Target, a PPC domain-containing protein: MDYKRMKDILVIRVDRGEELIRNIEEVCKKENVQSGIIFGLGAVSKCIMGVFHVEEQKYYKNEMEGVFEITNLTGNVSRKDGEVYLHLHITLGDEKGNAFGGHCNEAWISATSEIFIITSEEVLDREFNSKVGLNTLKFS

Starting antibody Fv, with VH and VL each numbered sequentially: VH: QVQLVQSGAEVKKPGASVKVSCKAFGYDFRLHDIHWVRQAPGQGLEWVGWINPDEGITRYAQKFQGRVTMTRDTSISTAYMELSRLRSDDTAVYYCARDNTFPNNLDKDYWGQGTMVTVSS VL: DIQMTQSPSSVSASVGDRVTIACQASQSVKNFLNWYQQRPGKAPQLLIYKASNLVSGVPSRFSGSGSGTDFTLTINSLQPEDFATYYCQQRRGGQNTFGGGTKLEIK

Structure prediction before any mutation:
């Protein structure tokens, strides 16, 4: 992995064999990112993605293994209890044109991945919301 | 083959704590939540809570909030339930169970053998 | 929290009888309701999921019905192996509440 800061934009290259979420988190920690918008694309061979079932207030996770394009990686970075908190959704495309998407827990890069983070110095907090069972954005 | 193996029976005094283990075999431990359910002698099933083994996120029944802690060690595929400030009415068999609701709709499909916890003075 | 009330608490019946067990939720659980069977000295086993769907391998004499707050487990033509305790369990709203159980005994 390597990255470059361009004022308030971070540009990250995650390399073959590296895990996407951990590397994005590492950069956000090193650069002390308080809040930001994340976009990306790339290729993965393995992904753990999940879907939140609101009626049960539970994440259900699925493992995907194969040859996939990251057609969309979208999310944000914020803070929870003073720590970096990533919220990323991913869409994968296979060779037949099927799409698979969800909350991205883990993704292993098979070629390269290119990530842009538009950062802000403003603190954006999260808190657990028991009504929905998720860590939701806190505005105060 | 999926199997959940629990730690052995425990005898505790009131006010003590107990930690029960549940080791998972035959599946990816990170992909399925683990429930804890207890049953006092001659009584019904009582849900204690669940843990997500991957992230360590927990949900507890209100009755146990503040007395129960669920943890896990993913390196050995083991879930733990610790119950503190034990009372005589905590005497029960404690079960762990695998959640297989998604995608299979099977809810708690595999159960451990149970761990008898006896609280007596 | 959603409370689950099960009735009757026990029932005596003969082989060949039809038995009906009721389960009522304090608020709607939609179809997020399961039924378990527990034989003496054994861990519970799932019989029915999502109110009315039989788990593979469960005999067709078992059936579930209902939605929202009122649910029923029916056992047609009881067999000797059906004498056990039955629990309903809801899983809506982040809780997994069991009913109090219904003990089915041989008459």
């Amino acid at each position: 992995m390597d990255y470059k800061r361009m004022k308030d934009i971070l540009v990250i290259r995650v390399d073959r064999g590296e895990e996407l979420i951990r590397n994005i988190e590492e950069v956000c920690k090193k650069e002390n990112v308080q809040s930001g918008i994340i976009f990306g694309l790339g290729a993965v061979s393995k992904c753990i993605m999940g879907v939140f079932h609101v009626e049960e207030q539970k994440y259900y996770k699925n493992e995907m293994e194969g040859v996939f394009e990251i057609t969309n990686l979208t999310g944000n970075v914020s803070r929870k209890d003073g720590e970096v908190y990533l919220h990323l959704h991913i869409t994968l495309g296979d060779e037949k044109g099927n799409a698979f998407g969800g909350h991205c827990n883990e993704a292993w890069i098979s070629a390269t991945s290119e990530i842009f983070i538009i950062t802000s110095e403003e603190v954006l907090d999260r808190e657990f919301n028991s009504k929905v069972g998720l860590n939701t954005l806190k505005f105060s | 083959q999926v199997q959940l193996v629990q730690s052995g029976a425990e005898v505790k005094k009131p006010g003590a704590s107990v930690k029960v283990s549940c080791k998972a075999f035959g599946y990816d431990f990170r992909l399925h939540d683990i429930h804890w359910v207890r049953q006092a002698p001659g009584q019904g099933l009582e849900w204690v809570g669940w843990i997500n083994p991957d992230e360590g996120i927990t949900r507890y029944a209100q009755k146990f909030q503040g007395r129960v802690t669920m943890t896990r060690d993913t390196s050995i595929s083991t879930a733990y339930m610790e119950l503190s400030r034990l009372r005589s009415d905590d005497t029960a068999v404690y079960y762990c169970a695998r959640d297989n609701t998604f995608p299979n709709n099977l809810d708690k499909d595999y159960w451990g053998q149970g761990t008898m916890v006896t609280v007596s003075s | 929290d959603i409370q689950m009330t099960q009735s009757p608490s026990s029932v005596s019946a003969s082989v060949g009888d039809r038995v009906t067990i009721a389960c009522q939720a304090s608020q709607s659980v939609k179809n997020f309701l399961n039924w378990y069977q527990q034989r003496p000295g054994k861990a519970p086993q799932l019989l029915i999921y999502k109110a009315s769907n039989l788990v593979s391998g469960v005999p067709s004499r078992f059936s579930g019905s209902g939605s929202g707050t009122d649910f029923t487990l029916t056992i047609n033509s009881l067999q000797p192996e059906d004498f056990a305790t039955y629990y309903c369990q809801q899983r809506r709203g982040g809780q997994n509440t069991f009913g109090g159980g219904t003990k089915l005994e041989i008459k």

All structures and binding outcomes here are computed predictions, not laboratory measurements.

## Variant 1

VL K30 forms a salt bridge with target E55, and VL G94 makes a backbone-to-backbone hydrogen bond with target E56. Does the variant with VL K30H and VL G94T outperform the starting design at binding?

Prediction: No, it underperforms, and the starting design remains the lead. The variant has no reliable pose. Histidine probably weakens the charge pairing, and threonine may not suit a backbone shape that glycine allows.

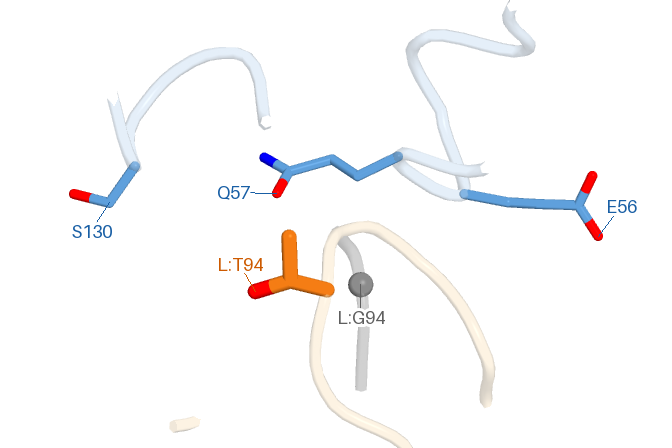
VL G94T overlaid on the earlier pose, with the old residue gray, the new one orange, and target E56, Q57 and S130 blue. Only one of the repeated predictions is pictured each time, with dashes for its possible hydrogen bonds; a bond that most other predictions lack is treated as absent in the text.

## Variant 2

VH D99 forms a salt bridge with target K58, as VL R92 does with target E55. Could you check whether VH D99Q with VL R92K gives the target a stronger partner than the current lead?

Prediction: No, a weaker one. Its contacts are uncertain, but glutamine lacks the charge that pairs with lysine, and the shorter VL K92 may reach its partner less well.

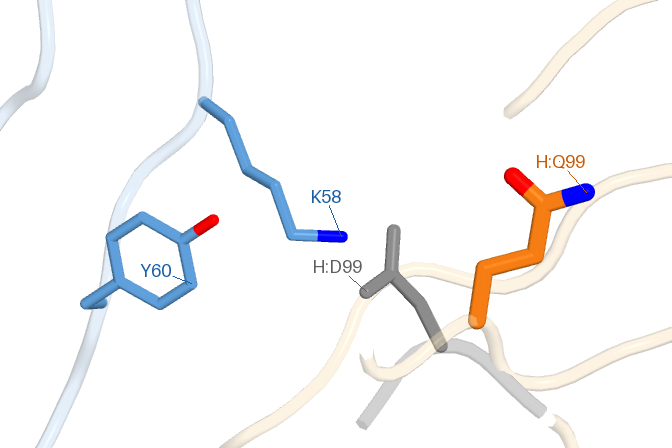
VH D99Q beside target K58 and Y60.

## Variant 3

VH D54 pairs with target K61. VL R91 pairs with target E56 and hydrogen-bonds to target Y60, but lies near the positive target K58. Do VH D54Q and VL R91D disrupt association with the target?

Prediction: No, association is essentially unaffected, and the lead stays. VH Q54 grazes target N105, VL D91 sits near the like-charged target E56, and VH P103 now rests on target Y60. That packing and the relief of one repulsion may offset the lost salt bridges and the new repulsion.

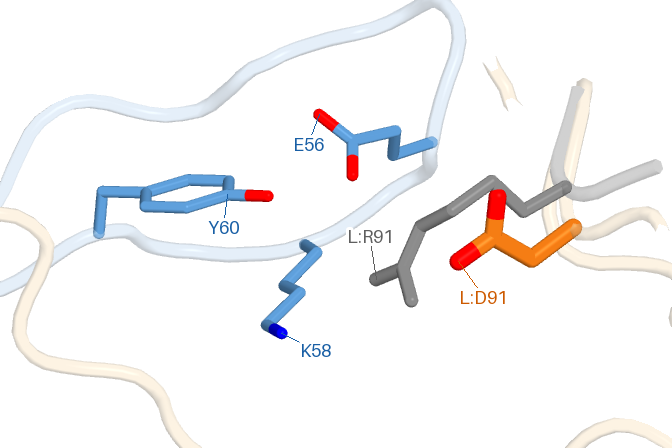
VL R91D among target E56, K58 and Y60.

## Variant 4

VH L31 brushes target K61 and E63, while VH T101 lies against target Y60. Does the variant with VH L31D and VH T101S enhance binding?

Prediction: No, it reduces binding. No dependable pose emerges. Serine may lose packing by giving up a methyl group, and aspartate may be repelled by target E63.

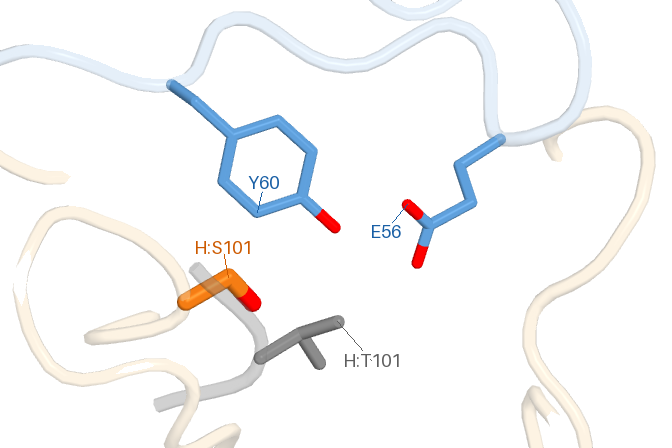
VH T101S near target E56 and Y60.

## Variant 5

VH D28 sits near another acid, target E63, and VH P103 makes no lasting contact. VH D28R with VH P103V: good idea or bad idea for binding?

Prediction: Good idea, as computed affinity rises sharply. This becomes the current lead. VH R28 forms a salt bridge with target E106. VH V103 packs against target Y60 and bonds backbone to backbone with target K61. Elsewhere, VH E55 hydrogen-bonds to target N135 and VH R59 meets target F128.

Either change could be responsible. Arginine replaces repulsion with attraction, while valine has the backbone NH that proline lacks, which may help the loop pair with the target's strand.

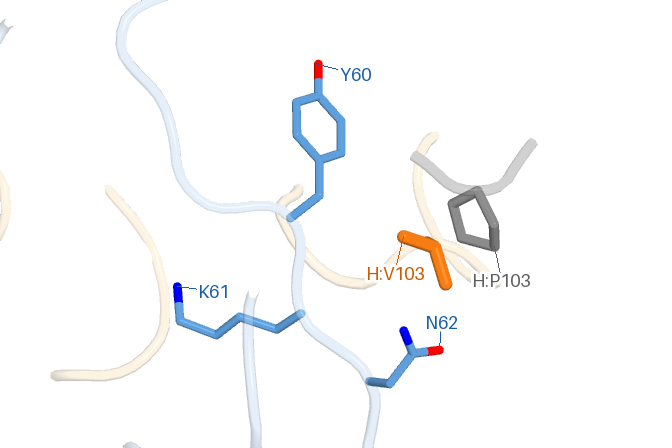
VH P103V alongside target Y60, K61 and N62.

## Variant 6

VH R28 and VL R92 form salt bridges with target E106 and E55, respectively. What is your best estimate: does VH R28S with VL R92H strengthen, weaken or preserve binding?

Prediction: It weakens binding greatly, by this estimate. The binder cannot be placed reliably, plausibly because two acidic spots on the target lose their positive partners at once.

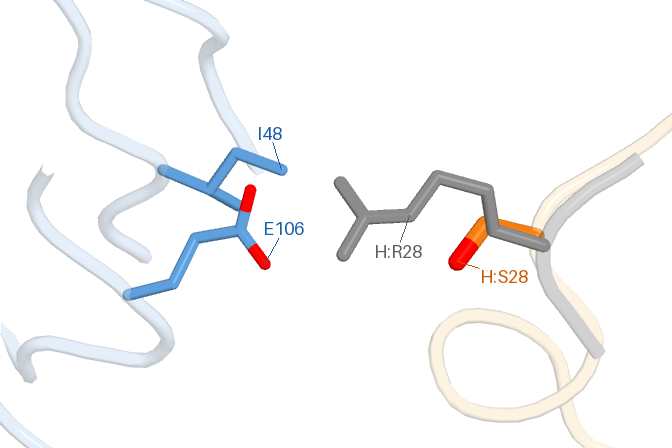
VH R28S overlaid on the earlier pose, with target I48 and E106.

## Variant 7

VH W50 only grazes target Q57, whereas VH F102 nestles against target I48, K61, N62 and E63. Does the variant with VH W50F and VH F102V outperform the current lead?

Prediction: No, they perform alike, and neither change is kept. VH F50 still grazes target Q57, and VH V102 shifts to target Y60. VH T101 and V103 lose their backbone bonds to target K61. New contacts may compensate: VH V103 meets target N62, and VL K50 pairs with target E56.

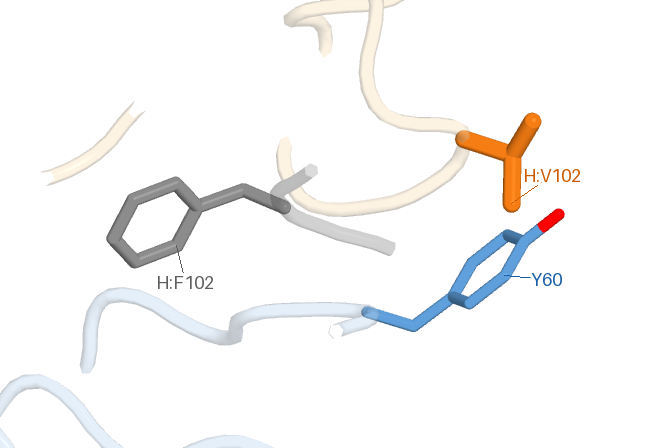
VH F102V near target Y60, with the old binder overlaid on the new pose.

## Variant 8

VH R59 hydrogen-bonds to target Q57 and the target S130 backbone, and leans on target F128. VL K30 pairs with target E55, and VL R91 lies near target K58. Do VH R59N, VL K30Y and VL R91Q give the target a stronger partner?

Prediction: Yes, a stronger partner, which becomes the current lead. VH N59 and VL Q91 lightly touch target Q57 and E56, respectively, and VL Y30 rests on target E55. VL K50 gains a salt bridge to target E56 and a hydrogen bond to target Y60, while VH R30 packs against target E106. Removing a positive charge beside target K58 may help, though no change is tested alone.

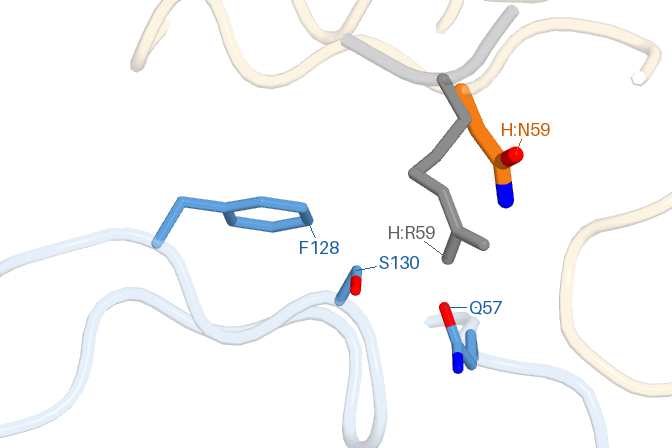
VH R59N with target Q57, F128 and S130.

## Variant 9

VH I57 rests on target F128, and VH D99 now only skims target K58. VH T101 hydrogen-bonds to the backbone of target Y59 and K61. Do VH I57V, D99P and T101V disrupt association?

Prediction: Yes, association is severely disrupted. VH V57 keeps its packing, but VH P99 has no lasting contact. VH V101 holds target K61 yet loses the bond to target Y59, presumably for lack of a hydroxyl. VH R30 also stops packing against target E106. Proline may additionally distort CDR-H3.

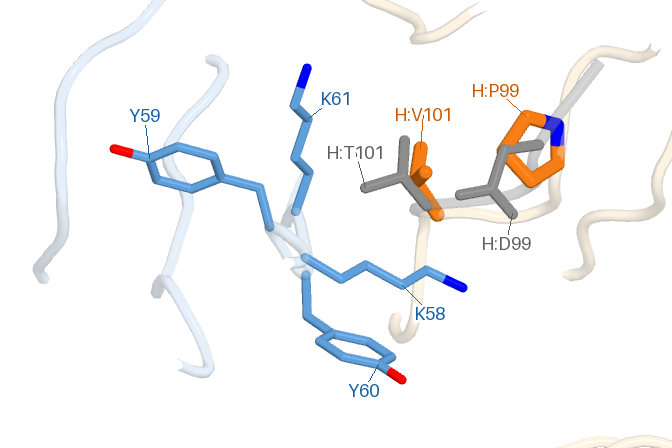
VH T101V and D99P beside target K58, Y59, Y60 and K61.

## Variant 10

VH D99 skims target K58, VH L106 lies against target Y60, and VL R92 pairs with target E55. Does combining VH D99S, VH L106E and VL R92K enhance binding?

Prediction: No, it reduces binding. Neither new VH residue holds a contact, and VL K92 scarcely reaches target E55. VH R30, VH T101 and VL Y30 lose contacts too, although VH N104 gains target N62 and E63. The lost packing and salt bridge probably outweigh that gain.

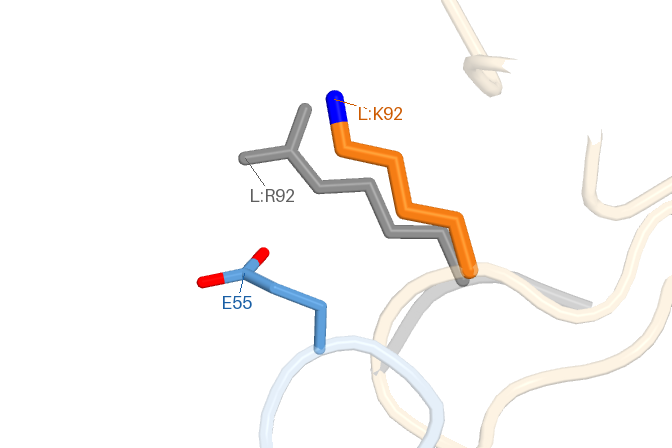
VL R92K and target E55.

## Variant 11

VH V103 packs against target Y60 and bonds to the target K61 backbone. VL Y30 rests on target E55, and VL G94 bonds to the target E56 backbone. VH V103D, VL Y30D and VL G94K: good idea or bad idea?

Prediction: Bad idea, as modelled binding drops steeply. There is no trustworthy pose to inspect. Aspartate is probably a poor match for both a tyrosine ring and a glutamate, and lysine may crowd the glycine's site.

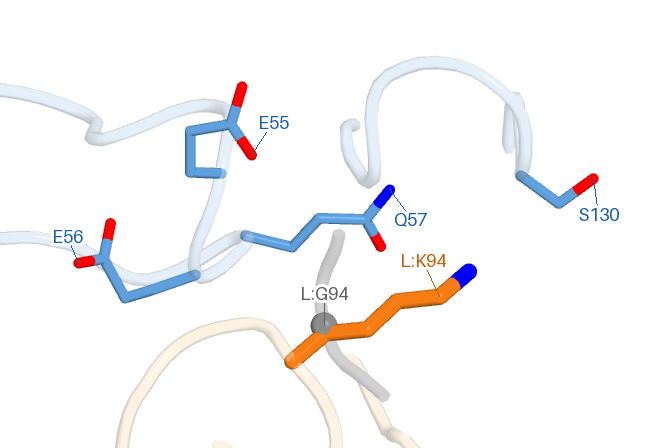
VL G94K near target E55, E56, Q57 and S130.

## Variant 12

VH N52 has no stable contact, and VH N59 just reaches target Q57. Would you estimate that VH N52K with VH N59R strengthens, weakens or preserves binding?

Prediction: It roughly preserves binding, so the lead is unchanged. VH K52 hydrogen-bonds to the backbone of target Q57, and VH R59 bonds to the same residue. VH N104 gains target N62 and E63. However, VH L106 and VL K50 lose contacts with target Y60, and VL Y30 with target E55, so gains and losses seem to cancel.

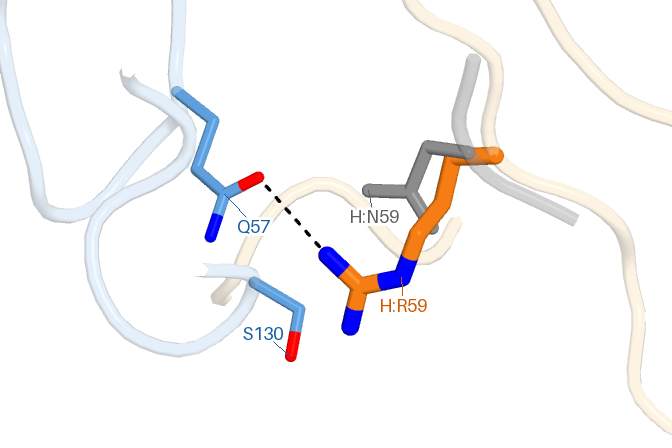
VH N59R beside target Q57 and S130.

## Variant 13

VH F102 lies against target I48, K61, N62 and E63, and VL Q91 brushes target E56. Does the variant with VH F102L and VL Q91R outperform the current lead?

Prediction: No, it underperforms. VH L102 retains only target K61, and VL R91 again puts positive charge near target K58. VH R30 loses target E106, and VH T101 its bond to target Y59. Since valine at VH 102 is tolerated in variant 7, losing the ring may not be the whole explanation.

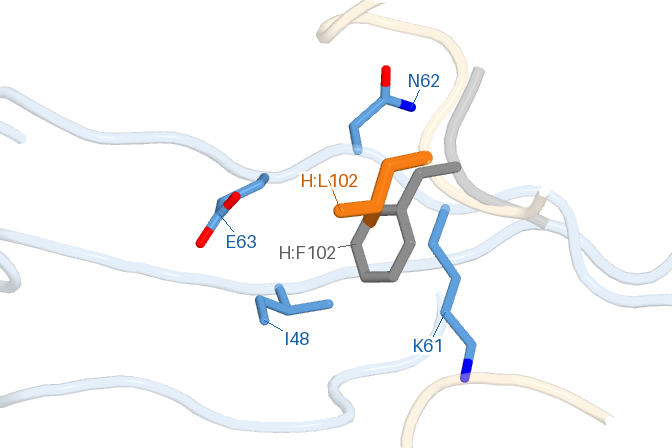
VH F102L among target I48, K61, N62 and E63.

## Variant 14

VH N59 and D99 lightly touch target Q57 and K58, respectively, while VH T101 bonds to the backbone of target Y59 and K61. Could you check whether VH N59L, D99Q and T101V make a stronger partner?

Prediction: No, a weaker one. VH L59 and Q99 keep those light touches. VH V101 packs against target K58 and K61 and keeps its backbone bond, but no longer bonds to target Y59. VH R30 loses target E106. The missing hydroxyl and negative charge are both plausible causes.

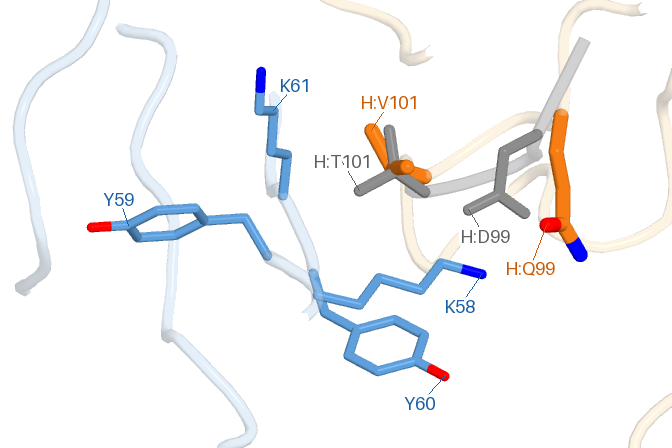
VH T101V and D99Q beside target K58, Y59, Y60 and K61.

## Variant 15

VH N52 lacks a stable contact, and the VH N100 backbone hydrogen-bonds to target K58. Do VH N52K and VH N100S disrupt association?

Prediction: No, association is promoted, and this becomes the current lead. VH K52 bonds to the target Q57 backbone. VH S100 engages target K58 through both backbone and side chain. These bonds apparently outweigh the contacts lost between VH R30 and target E106, and between VH E55 and target N135. VH N52K also appears in the neutral variant 12, so the difference may lie in adding serine, keeping VH N59, or both.

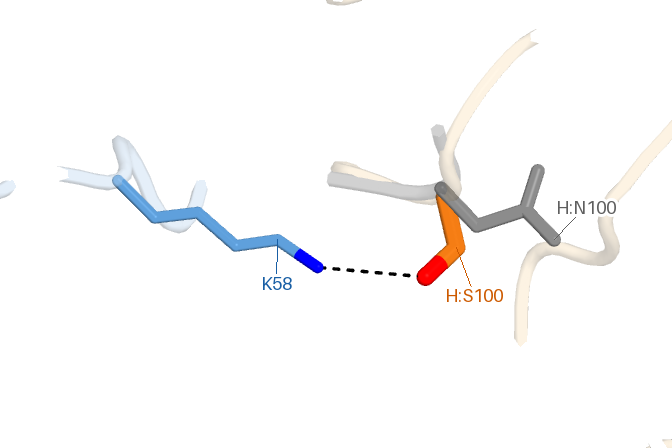
VH N100S and target K58.

## Variant 16

VH N59 grazes target Q57. VH N104 now rests on target N62 and bonds to the target E63 backbone. Does VH N59R with VH N104K enhance binding?

Prediction: No, it reduces binding. VH R59 hydrogen-bonds to target Q57, VH L106 regains target Y60 and VL R92 regains target E55, but VH K104 holds no contact. Losing the asparagine's grip on the strand is a likely cost, although the arginine may contribute.

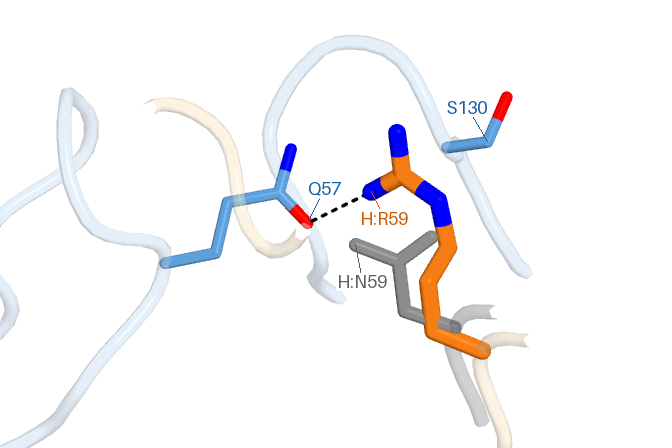
VH N59R with target Q57 and S130.

## Variant 17

VH L31 packs against target N105 and bonds through its backbone to target K61. VH D99 forms a salt bridge with target K58, and VL K50 lies against target Y60. VH L31Q, VH D99Q and VL K50M: good idea or bad idea?

Prediction: Bad idea, as expected binding falls a long way. The pose is too uncertain to read. Losing the salt bridge may be part of the cause, along with a more polar VH 31 and an uncharged VL 50.

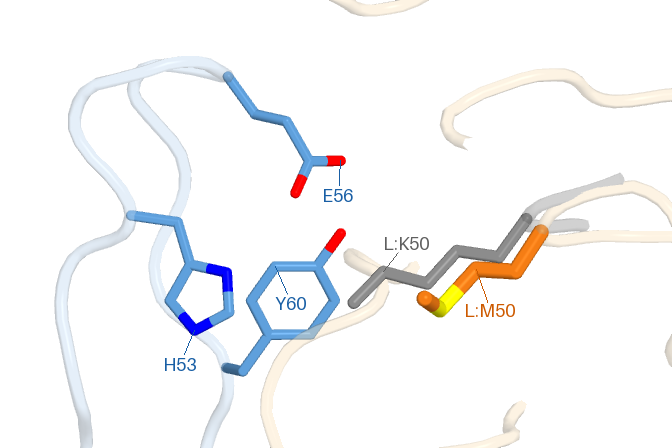
VL K50M overlaid on the earlier pose, with target H53, E56 and Y60.

## Which design ranks highest?

Variant 15 does, with predicted binding far better than the start and a confidently modelled interface. It carries VH D28R, N52K, R59N, N100S and P103V, plus VL K30Y and R91Q.

Final sequence: VH: QVQLVQSGAEVKKPGASVKVSCKAFGYRFRLHDIHWVRQAPGQGLEWVGWIKPDEGITNYAQKFQGRVTMTRDTSISTAYMELSRLRSDDTAVYYCARDSTFVNNLDKDYWGQGTMVTVSS VL: DIQMTQSPSSVSASVGDRVTIACQASQSVYNFLNWYQQRPGKAPQLLIYKASNLVSGVPSRFSGSGSGTDFTLTINSLQPEDFATYYCQQQRGGQNTFGGGTKLEIK

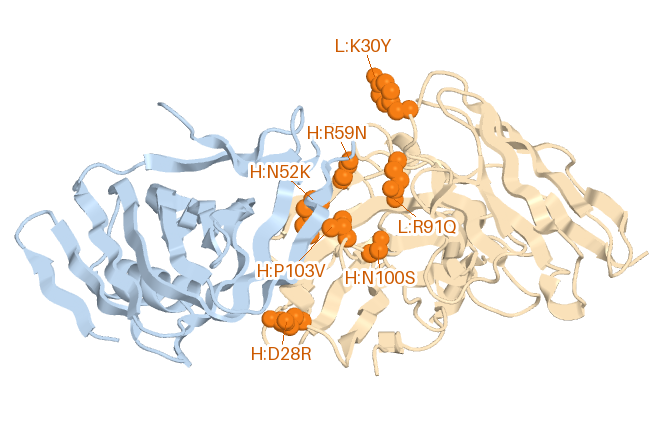
The final complex, with the target pale blue, the binder pale orange and side chains that differ from the start as orange spheres.

## What does this target want from a binder?

The predictions favor a CDR-H3 that follows the target strand from K58 to E63. Acidic VH D99 and the small hydroxyl side chain of VH S100 meet target K58. VH T101 and N104 hydrogen-bond to the strand's backbone, and VH V103 offers both a backbone bond and a nonpolar surface for target Y60. VH F102 packs broadly, though one variant tolerates valine there.

Around that loop, they favor positive VH R28 facing target E63 and E106, VH K52 reaching the target Q57 backbone, and nonpolar VH I57 against target F128. Aromatic VL F32 covers target E55 and E56, and the best design has neutral amides at VH 59 and VL 91.

They argue against an acid at VH 28, proline or aspartate at VH 103, lysine at VH 104, and positive charge beside target K58. Every variant that replaces VH D99, VH T101, VL R92 or VL G94 is predicted to bind worse. Because the changes always come in groups, each single-position preference remains an inference.